Researcher: A tryptophan on one of its strands marks this site on the RING-type E3 ubiquitin transferase from Emiliania huxleyi. The binder is a 70-residue miniprotein.

Target sequence: MGNASSTTDEPGNRSRSPQAARLQAREVTPLELLLLREFVEQHLQQSRDGASAGEIEQRTAAWTVTDVGKLPEELRTCCVCLEDVCAGQPVRTLPCLHTFHAQCAEEWLKKKKTCPLCQFDIVDGADGGSSSQEA

Starting binder: PSLFEMLARRAASLIKELKRRAKKGVIWIDEVDRMLKRIAREYENSPSKGAVRMLKRMVVILEGPLESLQ

This is the structural model for those sequences.
Amino acid sequence: MGNASSTTDEPGNRSRSPQAARLQAREVTPLELLLLREFVEQHLQQSRDGASAGEIEQRTAAWTVTDVGKLPEELRTCCVCLEDVCAGQPVRTLPCLHTFHAQCAEEWLKKKKTCPLCQFDIVDGADGGSSSQEA
Amino acid sequence: PSLFEMLARRAASLIKELKRRAKKGVIWIDEVDRMLKRIAREYENSPSKGAVRMLKRMVVILEGPLESLQ
Repeated sequence: MGNASSTTDEPGNRSRSPQAARLQAREVTPLELLLLREFVEQHLQQSRDGASAGEIEQRTAAWTVTDVGKLPEELRTCCVCLEDVCAGQPVRTLPCLHTFHAQCAEEWLKKKKTCPLCQFDIVDGADGGSSSQEA
Repeated sequence: PSLFEMLARRAASLIKELKRRAKKGVIWIDEVDRMLKRIAREYENSPSKGAVRMLKRMVVILEGPLESLQ
């Protein structure tokens, strides 16, 4: 019962099993599904652990820092690059309220959908109802 | 009203305005709203300085995206 579905049809939910495992395949003809699945897996493999651009756009807040002195001290340094956040720089804040330079967050979240500081999962930890589930 | 109540009302007002105006980060806004409700419920059961600090952080973080929408 292979298909291009839904364990994570574009989504980035996954088990930590080896990505070469094909047991999560999903649904054409069997040959066409196999070929499509291999193509899709190649293009989406790194995103299974990460978030899509659409998920990042909707599940984080992008904004520009205007007054660093108003930020809580623990948020004044981006822990991804270890550089200070400066006025005028774009940042992203995750639902756990941790904040990083926008580019740092985007590059990290494309590879791993969890917060670099506290491992909050922006897809599944945010009640990721678009993933397949057991209710 | 207590400091907690003032901060919670401010956070709720900022969330309401963000929900009205934002076209991006919509799921983020909903998650922060749920967090506010959870913090308020926990504070009612067990008032703490940590809950007040978390609300202060939340207000500062909500003000940033709202200013960026202009």

How do they meet?

Modeller: All structures and binding effects here are inferred by computation, not observed. The binder's K24 to W28 run along the target's E57 to A61, largely through backbone hydrogen bonds, and W28 also reaches the target's T93, L94 and P95. The binder's third helix lies across the target's L75, L97 and that tryptophan, W63.

Researcher: What happens with G25->S + S46->N?

Modeller: The calculation strongly disfavors this variant. Binder position 46, in a loop, has no lasting target contact either way. S25, also in a loop, keeps glycine's backbone bond to the target's E57, adds hydrogen bonds to the E57 and T60 backbones and touches A61. However, the binder's V26 loses a hydrogen bond to the target's Q58, and V60 leaves the target's L71.

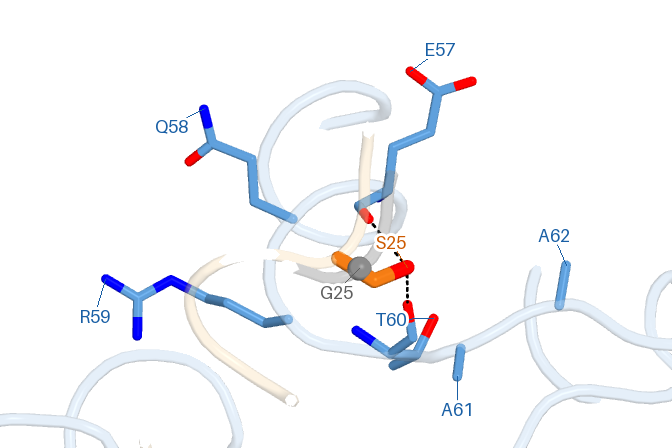
G25->S beside the target's E57 to A62, with the old side chain gray, the new one orange and target residues blue. These views use one predicted model apiece and draw its polar contacts as dashes; only those that persist from model to model count as bonds in the text.

Researcher: And E31->Y + S68->R?

Modeller: That pair is heavily disfavored, and no reliable pose emerges. E31, in the second helix, lay against the target's P95 and A126, while S68, in the third, touched W63 and bonded to the T64 backbone. Either mutation could be responsible.

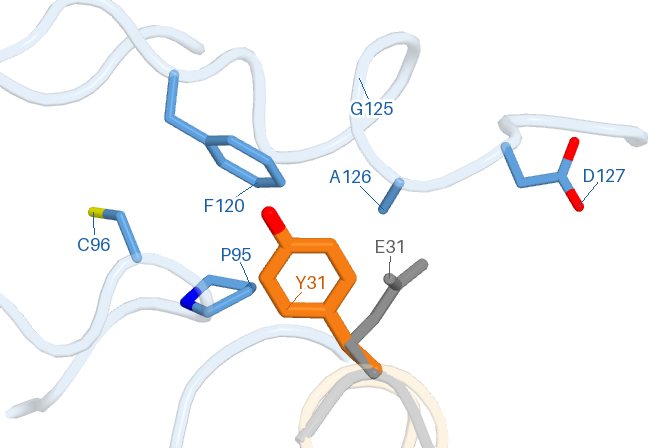
E31->Y overlaid on the earlier pose, near the target's P95, F120 and A126.

Researcher: What about M58->F + I61->V?

Modeller: It is strongly disfavored by the calculation, which cannot place the binder confidently. In the third helix, M58 covered the target's L97, and I61 met L75 and T93. A rigid ring and a shorter branch may fit this largely nonpolar patch poorly, though their effects cannot be separated.

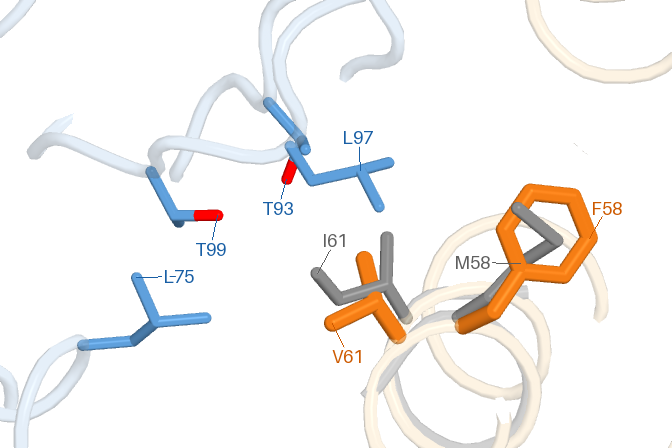
M58->F + I61->V superposed on the earlier pose, with the target's L75, T93 and L97.

Researcher: How does G25->S do alone?

Modeller: It too is strongly disfavored, so the earlier drop did not require S46->N. Serine makes the same added contacts with the target's E57, T60 and A61, and the binder's V26 again loses its bond to Q58. The new contacts may come at the expense of the neighboring backbone's fit.

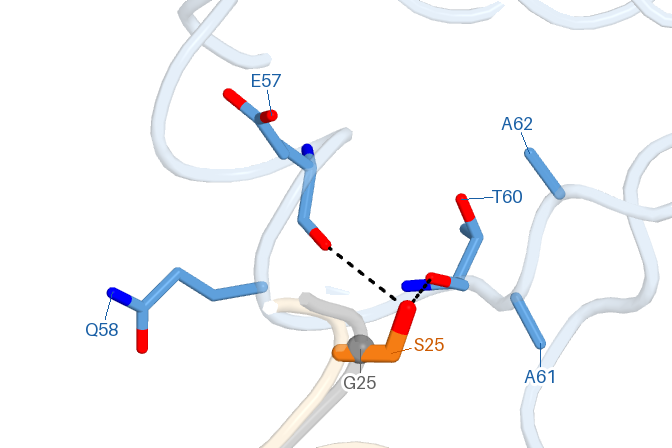
G25->S with the target's E57, Q58, T60 and A61.

Researcher: And K23->T + G25->S?

Modeller: This variant is favored by the calculation and replaces the starting design as the current lead. Loop position 23 only grazes the target's Q58, before and after. S25 keeps its backbone pairing with the target's E57, bonds to the T60 backbone and touches A61. The binder's V60 leaves the target's L71, but V26 retains its bond to Q58. Since serine alone fares badly, T23 makes the difference in this pair, perhaps by adjusting the loop's shape.

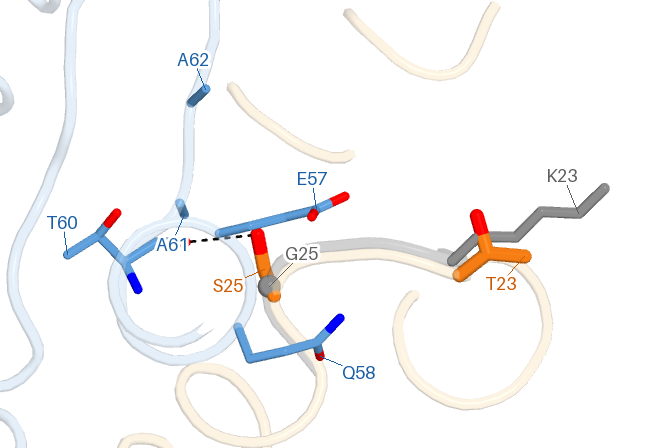
K23->T + G25->S near the target's E57, Q58, T60 and A61.

Researcher: What does V60->D + P65->E do?

Modeller: The calculation disfavors it sharply and finds no dependable pose. In the current lead, these third-helix residues rest on the target's P72 and W63, respectively. Burying carboxylates against nonpolar rings costs them their water, which is a plausible reason, though neither mutation is isolated.

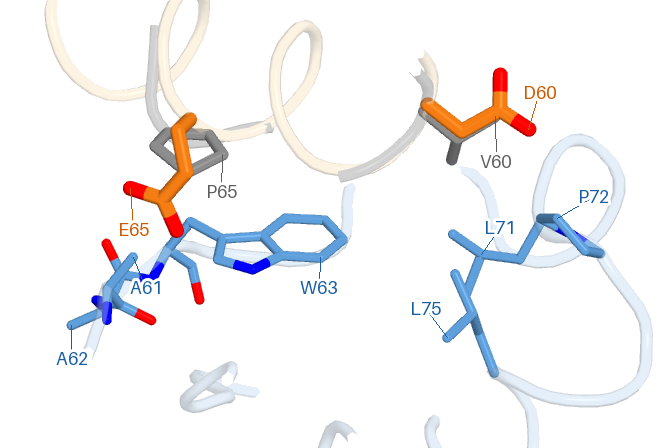
V60->D + P65->E overlaid on the earlier pose, near the target's W63 and P72.

Researcher: How about I27->Q + E31->K?

Modeller: Strongly disfavored, with the binder's placement uncertain. At the start of the second helix, I27 paired its backbone with the target's Q58 and leaned on Q58 and R59, while E31 touched P95. Glutamine gives up a nonpolar branch, and lysine brings positive charge to the neighborhood of the target's R59. Either might hurt.

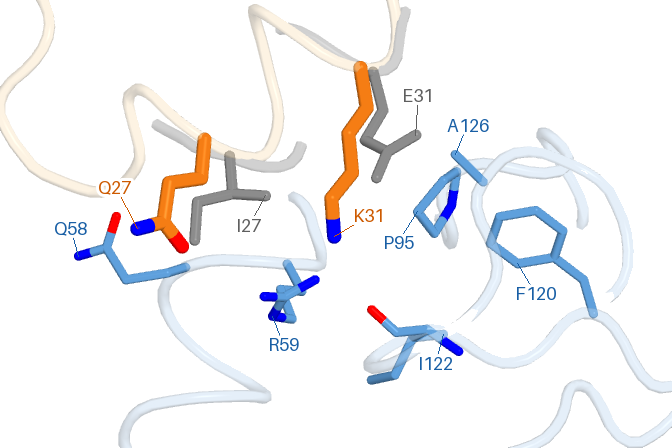
I27->Q + E31->K superposed on the earlier pose, with the target's Q58, R59 and P95.

Researcher: And K24->F + E67->M?

Modeller: This pair is also disfavored by a wide margin. K24 lay against the target's E57, whereas F24 moves to A61 and W63. The binder's S25 trades its contacts with the target's E57, T60 and A61 for Q58, and V32 gains the target's L97. Position 67, in the third helix, merely brushes the target's K70 instead of T66. I suspect the ring pulls the loop out of register.

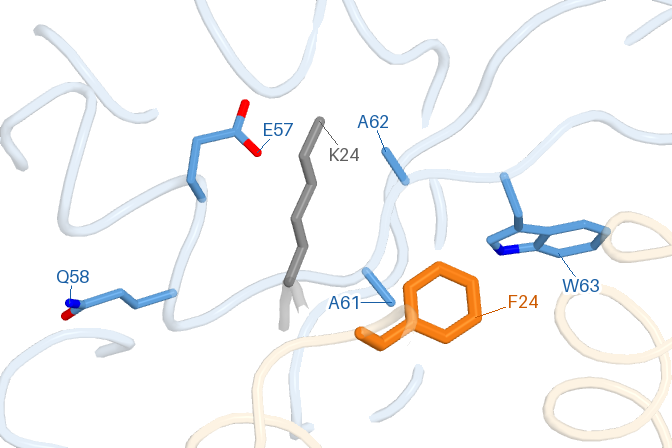
K24->F with the target's E57, A61 and W63.

Researcher: What about E31->Y by itself?

Modeller: The calculation favors it, so it joins K23->T + G25->S in the current lead. Glutamate touched only the target's P95, while tyrosine spans P95, F120 and A126. The binder's R34 also gains a hydrogen bond to the target's A126 backbone. An aromatic ring seems well suited to this nonpolar surface. That casts suspicion on S68->R in the earlier pair, although the loop sequence differed then.

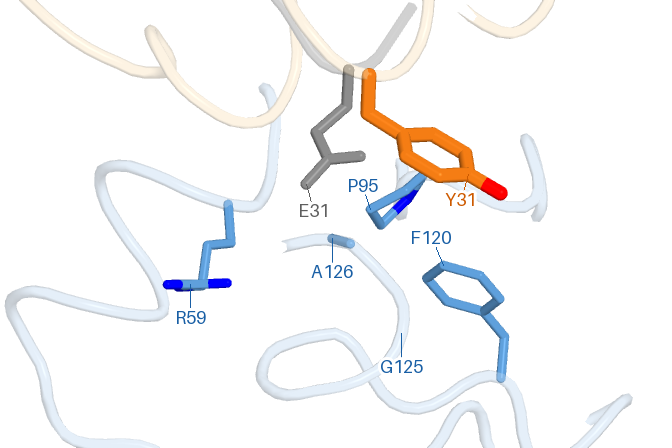
E31->Y among the target's P95, F120 and A126.

Researcher: How does M58->R + G64->Y fare?

Modeller: It is heavily disfavored and yields no trustworthy pose. M58 sat on the target's L97, and G64, further along the third helix, just skimmed W63. Arginine would put a charge against leucine, and tyrosine may need room that glycine left free. Both explanations remain open.

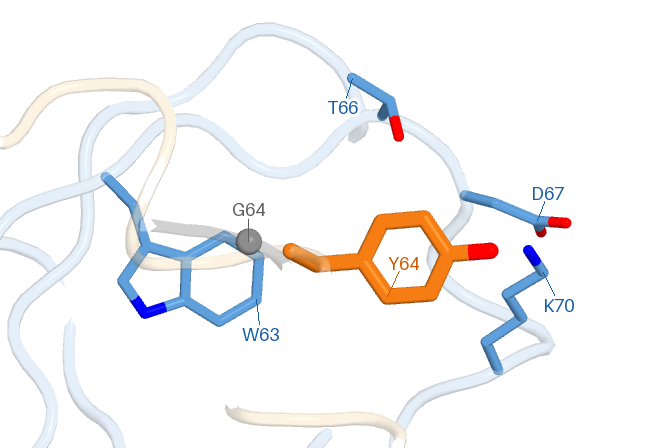
G64->Y overlaid on the earlier pose, near the target's W63, T66 and K70.

Researcher: And W28->L?

Modeller: That single mutation is strongly disfavored, and the pose becomes unreliable. W28, in the second helix, pairs its backbone with the target's Q58, contacts R59, T60, A61, T93, L94 and P95, and hydrogen bonds to the T93 and L94 backbones. Leucine is hydrophobic too, but lacks the indole's breadth and its NH donor, so it probably cannot bridge these two stretches of the target.

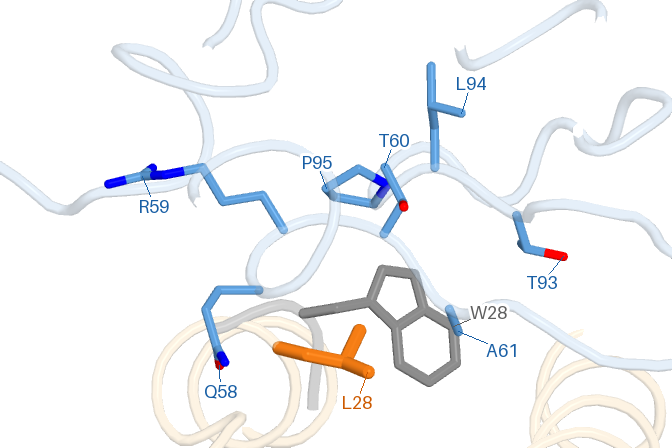
W28->L superposed on the earlier pose, with the target's Q58 to A61 and T93 to P95.

Researcher: What happens with R34->Y?

Modeller: The calculation disfavors it strongly. From the second helix, R34 hydrogen bonds to the target's A126 backbone, but tyrosine only grazes S130. The binder's V26 also loses its backbone pairing with the target's Q58. Arginine's long, flexible donor appears to reach where the ring cannot.

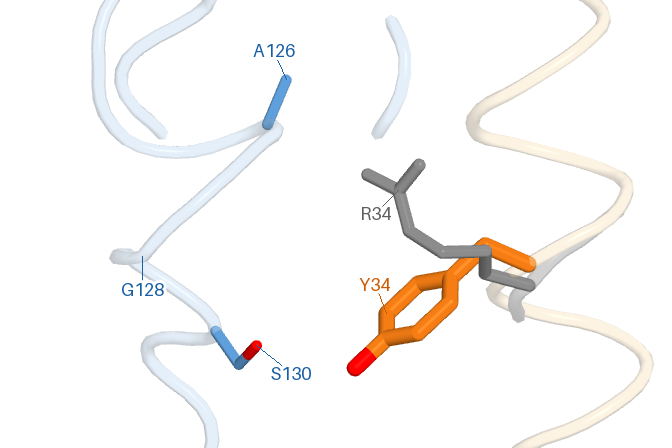
R34->Y near the target's A126, G128 and S130.

Researcher: And R57->M?

Modeller: The calculation is indifferent, so the current lead keeps arginine. Methionine still lies against the target's E74 from the third helix, but forms no salt bridge. That charge pair seems to add little, provided a long, flexible chain fills the space.

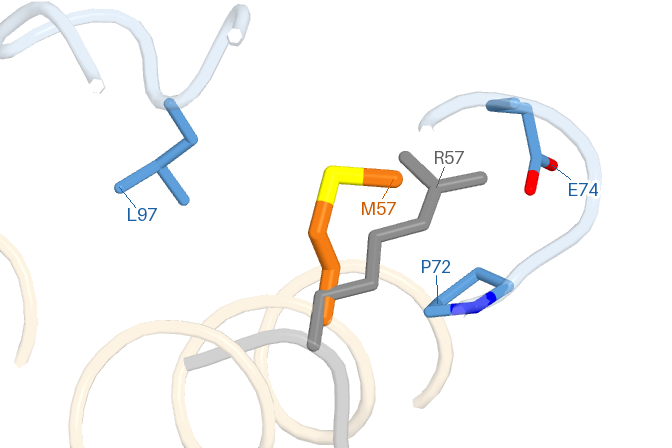
R57->M with the target's P72, E74 and L97.

Researcher: What about P65->V?

Modeller: It is favored by the calculation and enters the current lead. Proline touched the target's W63, while valine touches both W63 and A61, and the binder's I61 now reaches W63 as well. Valine stays small and nonpolar while restoring a backbone NH, which may let the third helix settle against the tryptophan.

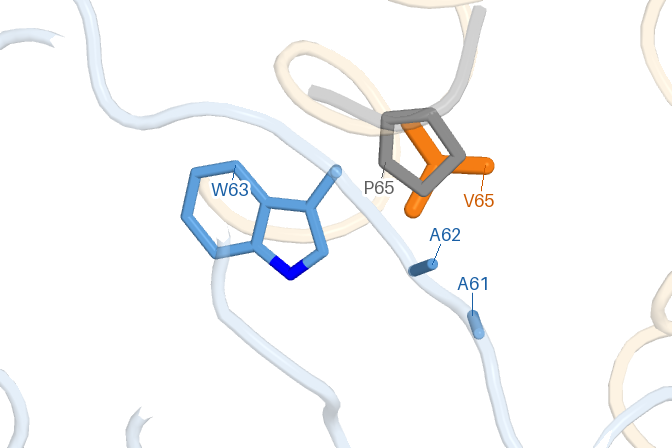
P65->V beside the target's A61, A62 and W63.

Researcher: How about E67->D?

Modeller: It is neither favored nor disfavored, and is not kept. Glutamate was only in glancing contact with the target's T66, and the shorter aspartate has no consistent partner. This position appears peripheral.

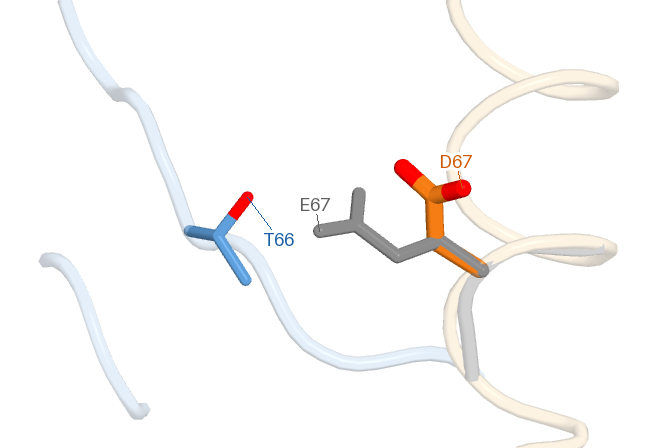
E67->D near the target's T66.

Researcher: And R38->V + R57->Y?

Modeller: The calculation disfavors this variant. Position 38, in the second helix, stays clear of the target with either residue. R57 now lies across the target's E74, L75 and L97 and forms a salt bridge with E74, whereas tyrosine meets only P72. That lost packing is the likelier cause, though valine could also weaken the helix.

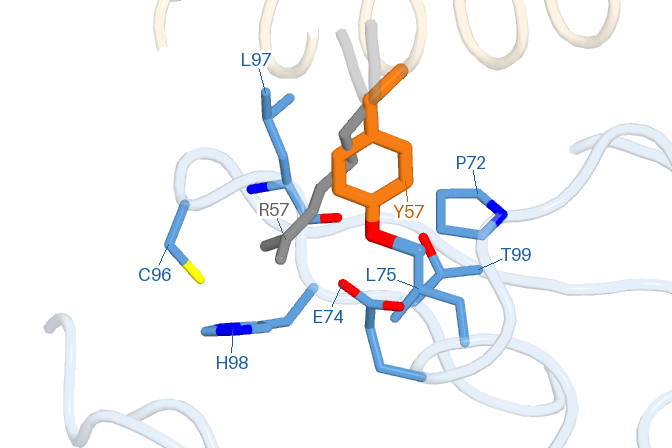
R57->Y with the target's P72, E74, L75 and L97.

Researcher: What does R38->N + S68->F do?

Modeller: It comes out about level, so the current lead stands. Position 38 again stays off the target. F68 gives up serine's hydrogen bond to the target's T64 backbone, keeps W63 and adds A62. Extra packing may offset the lost bond.

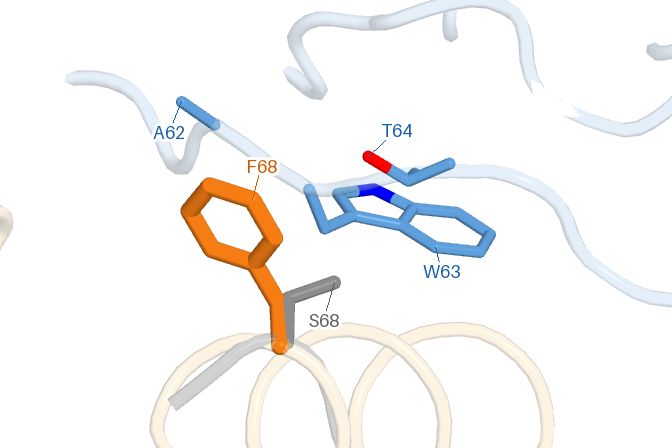
S68->F beside the target's A62, W63 and T64.

Researcher: And R57->W + S68->L?

Modeller: This pair is strongly disfavored, with no credible pose. It replaces both the arginine on the target's E74, L75 and L97 and the serine on W63 and T64. Given the tyrosine variant, and phenylalanine's apparent tolerance at 68, I suspect the bulky ring at 57, but neither mutation is isolated.

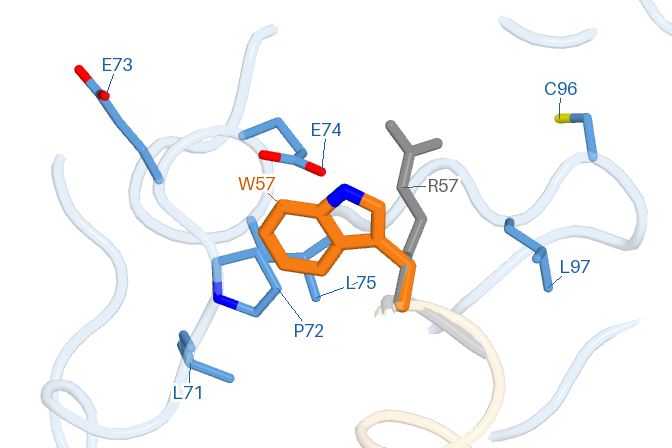
R57->W overlaid on the earlier pose, near the target's P72, E74, L75 and L97.

Researcher: Which design is best overall?

Modeller: The one carrying K23->T + G25->S + E31->Y + P65->V. The calculation strongly favors it over the start, and its predicted interface is confident.

Final binder: PSLFEMLARRAASLIKELKRRATKSVIWIDYVDRMLKRIAREYENSPSKGAVRMLKRMVVILEGVLESLQ

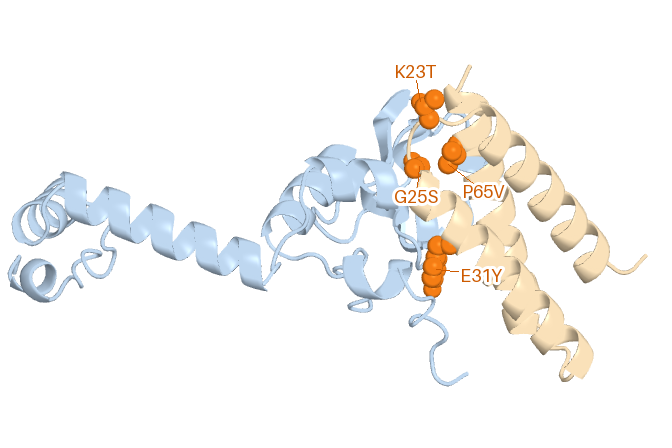
The final complex, with the target pale blue, the binder pale orange and side chains that differ from the start as orange spheres.

Researcher: So what does this target want from a binder?

Modeller: The predictions favor tryptophan at binder position 28, bridging the target's R59 to A61 and T93 to P95, beside a backbone that pairs with E57 and Q58. Serine at 25 is favored together with threonine at 23, but not alone. They also favor tyrosine at 31 over the target's P95 and F120, arginine at 34 reaching the A126 backbone, and valine at 65 against W63.

The binder's I27, M58, V60 and I61 supply further packing. Variants changing them are disfavored, though always as pairs, so retaining these nonpolar side chains is the cautious choice. Position 57 appears to suit a long, flexible chain, charged or not, while 38, 67 and 68 show some latitude.

The predictions argue against leucine at 28 and tyrosine at 34 and, less certainly, against rings at 24 or 57 and charges facing the target's W63, P72 or L97. Added contacts are no sure gain when they disturb the backbone bonds along the target's E57 and Q58.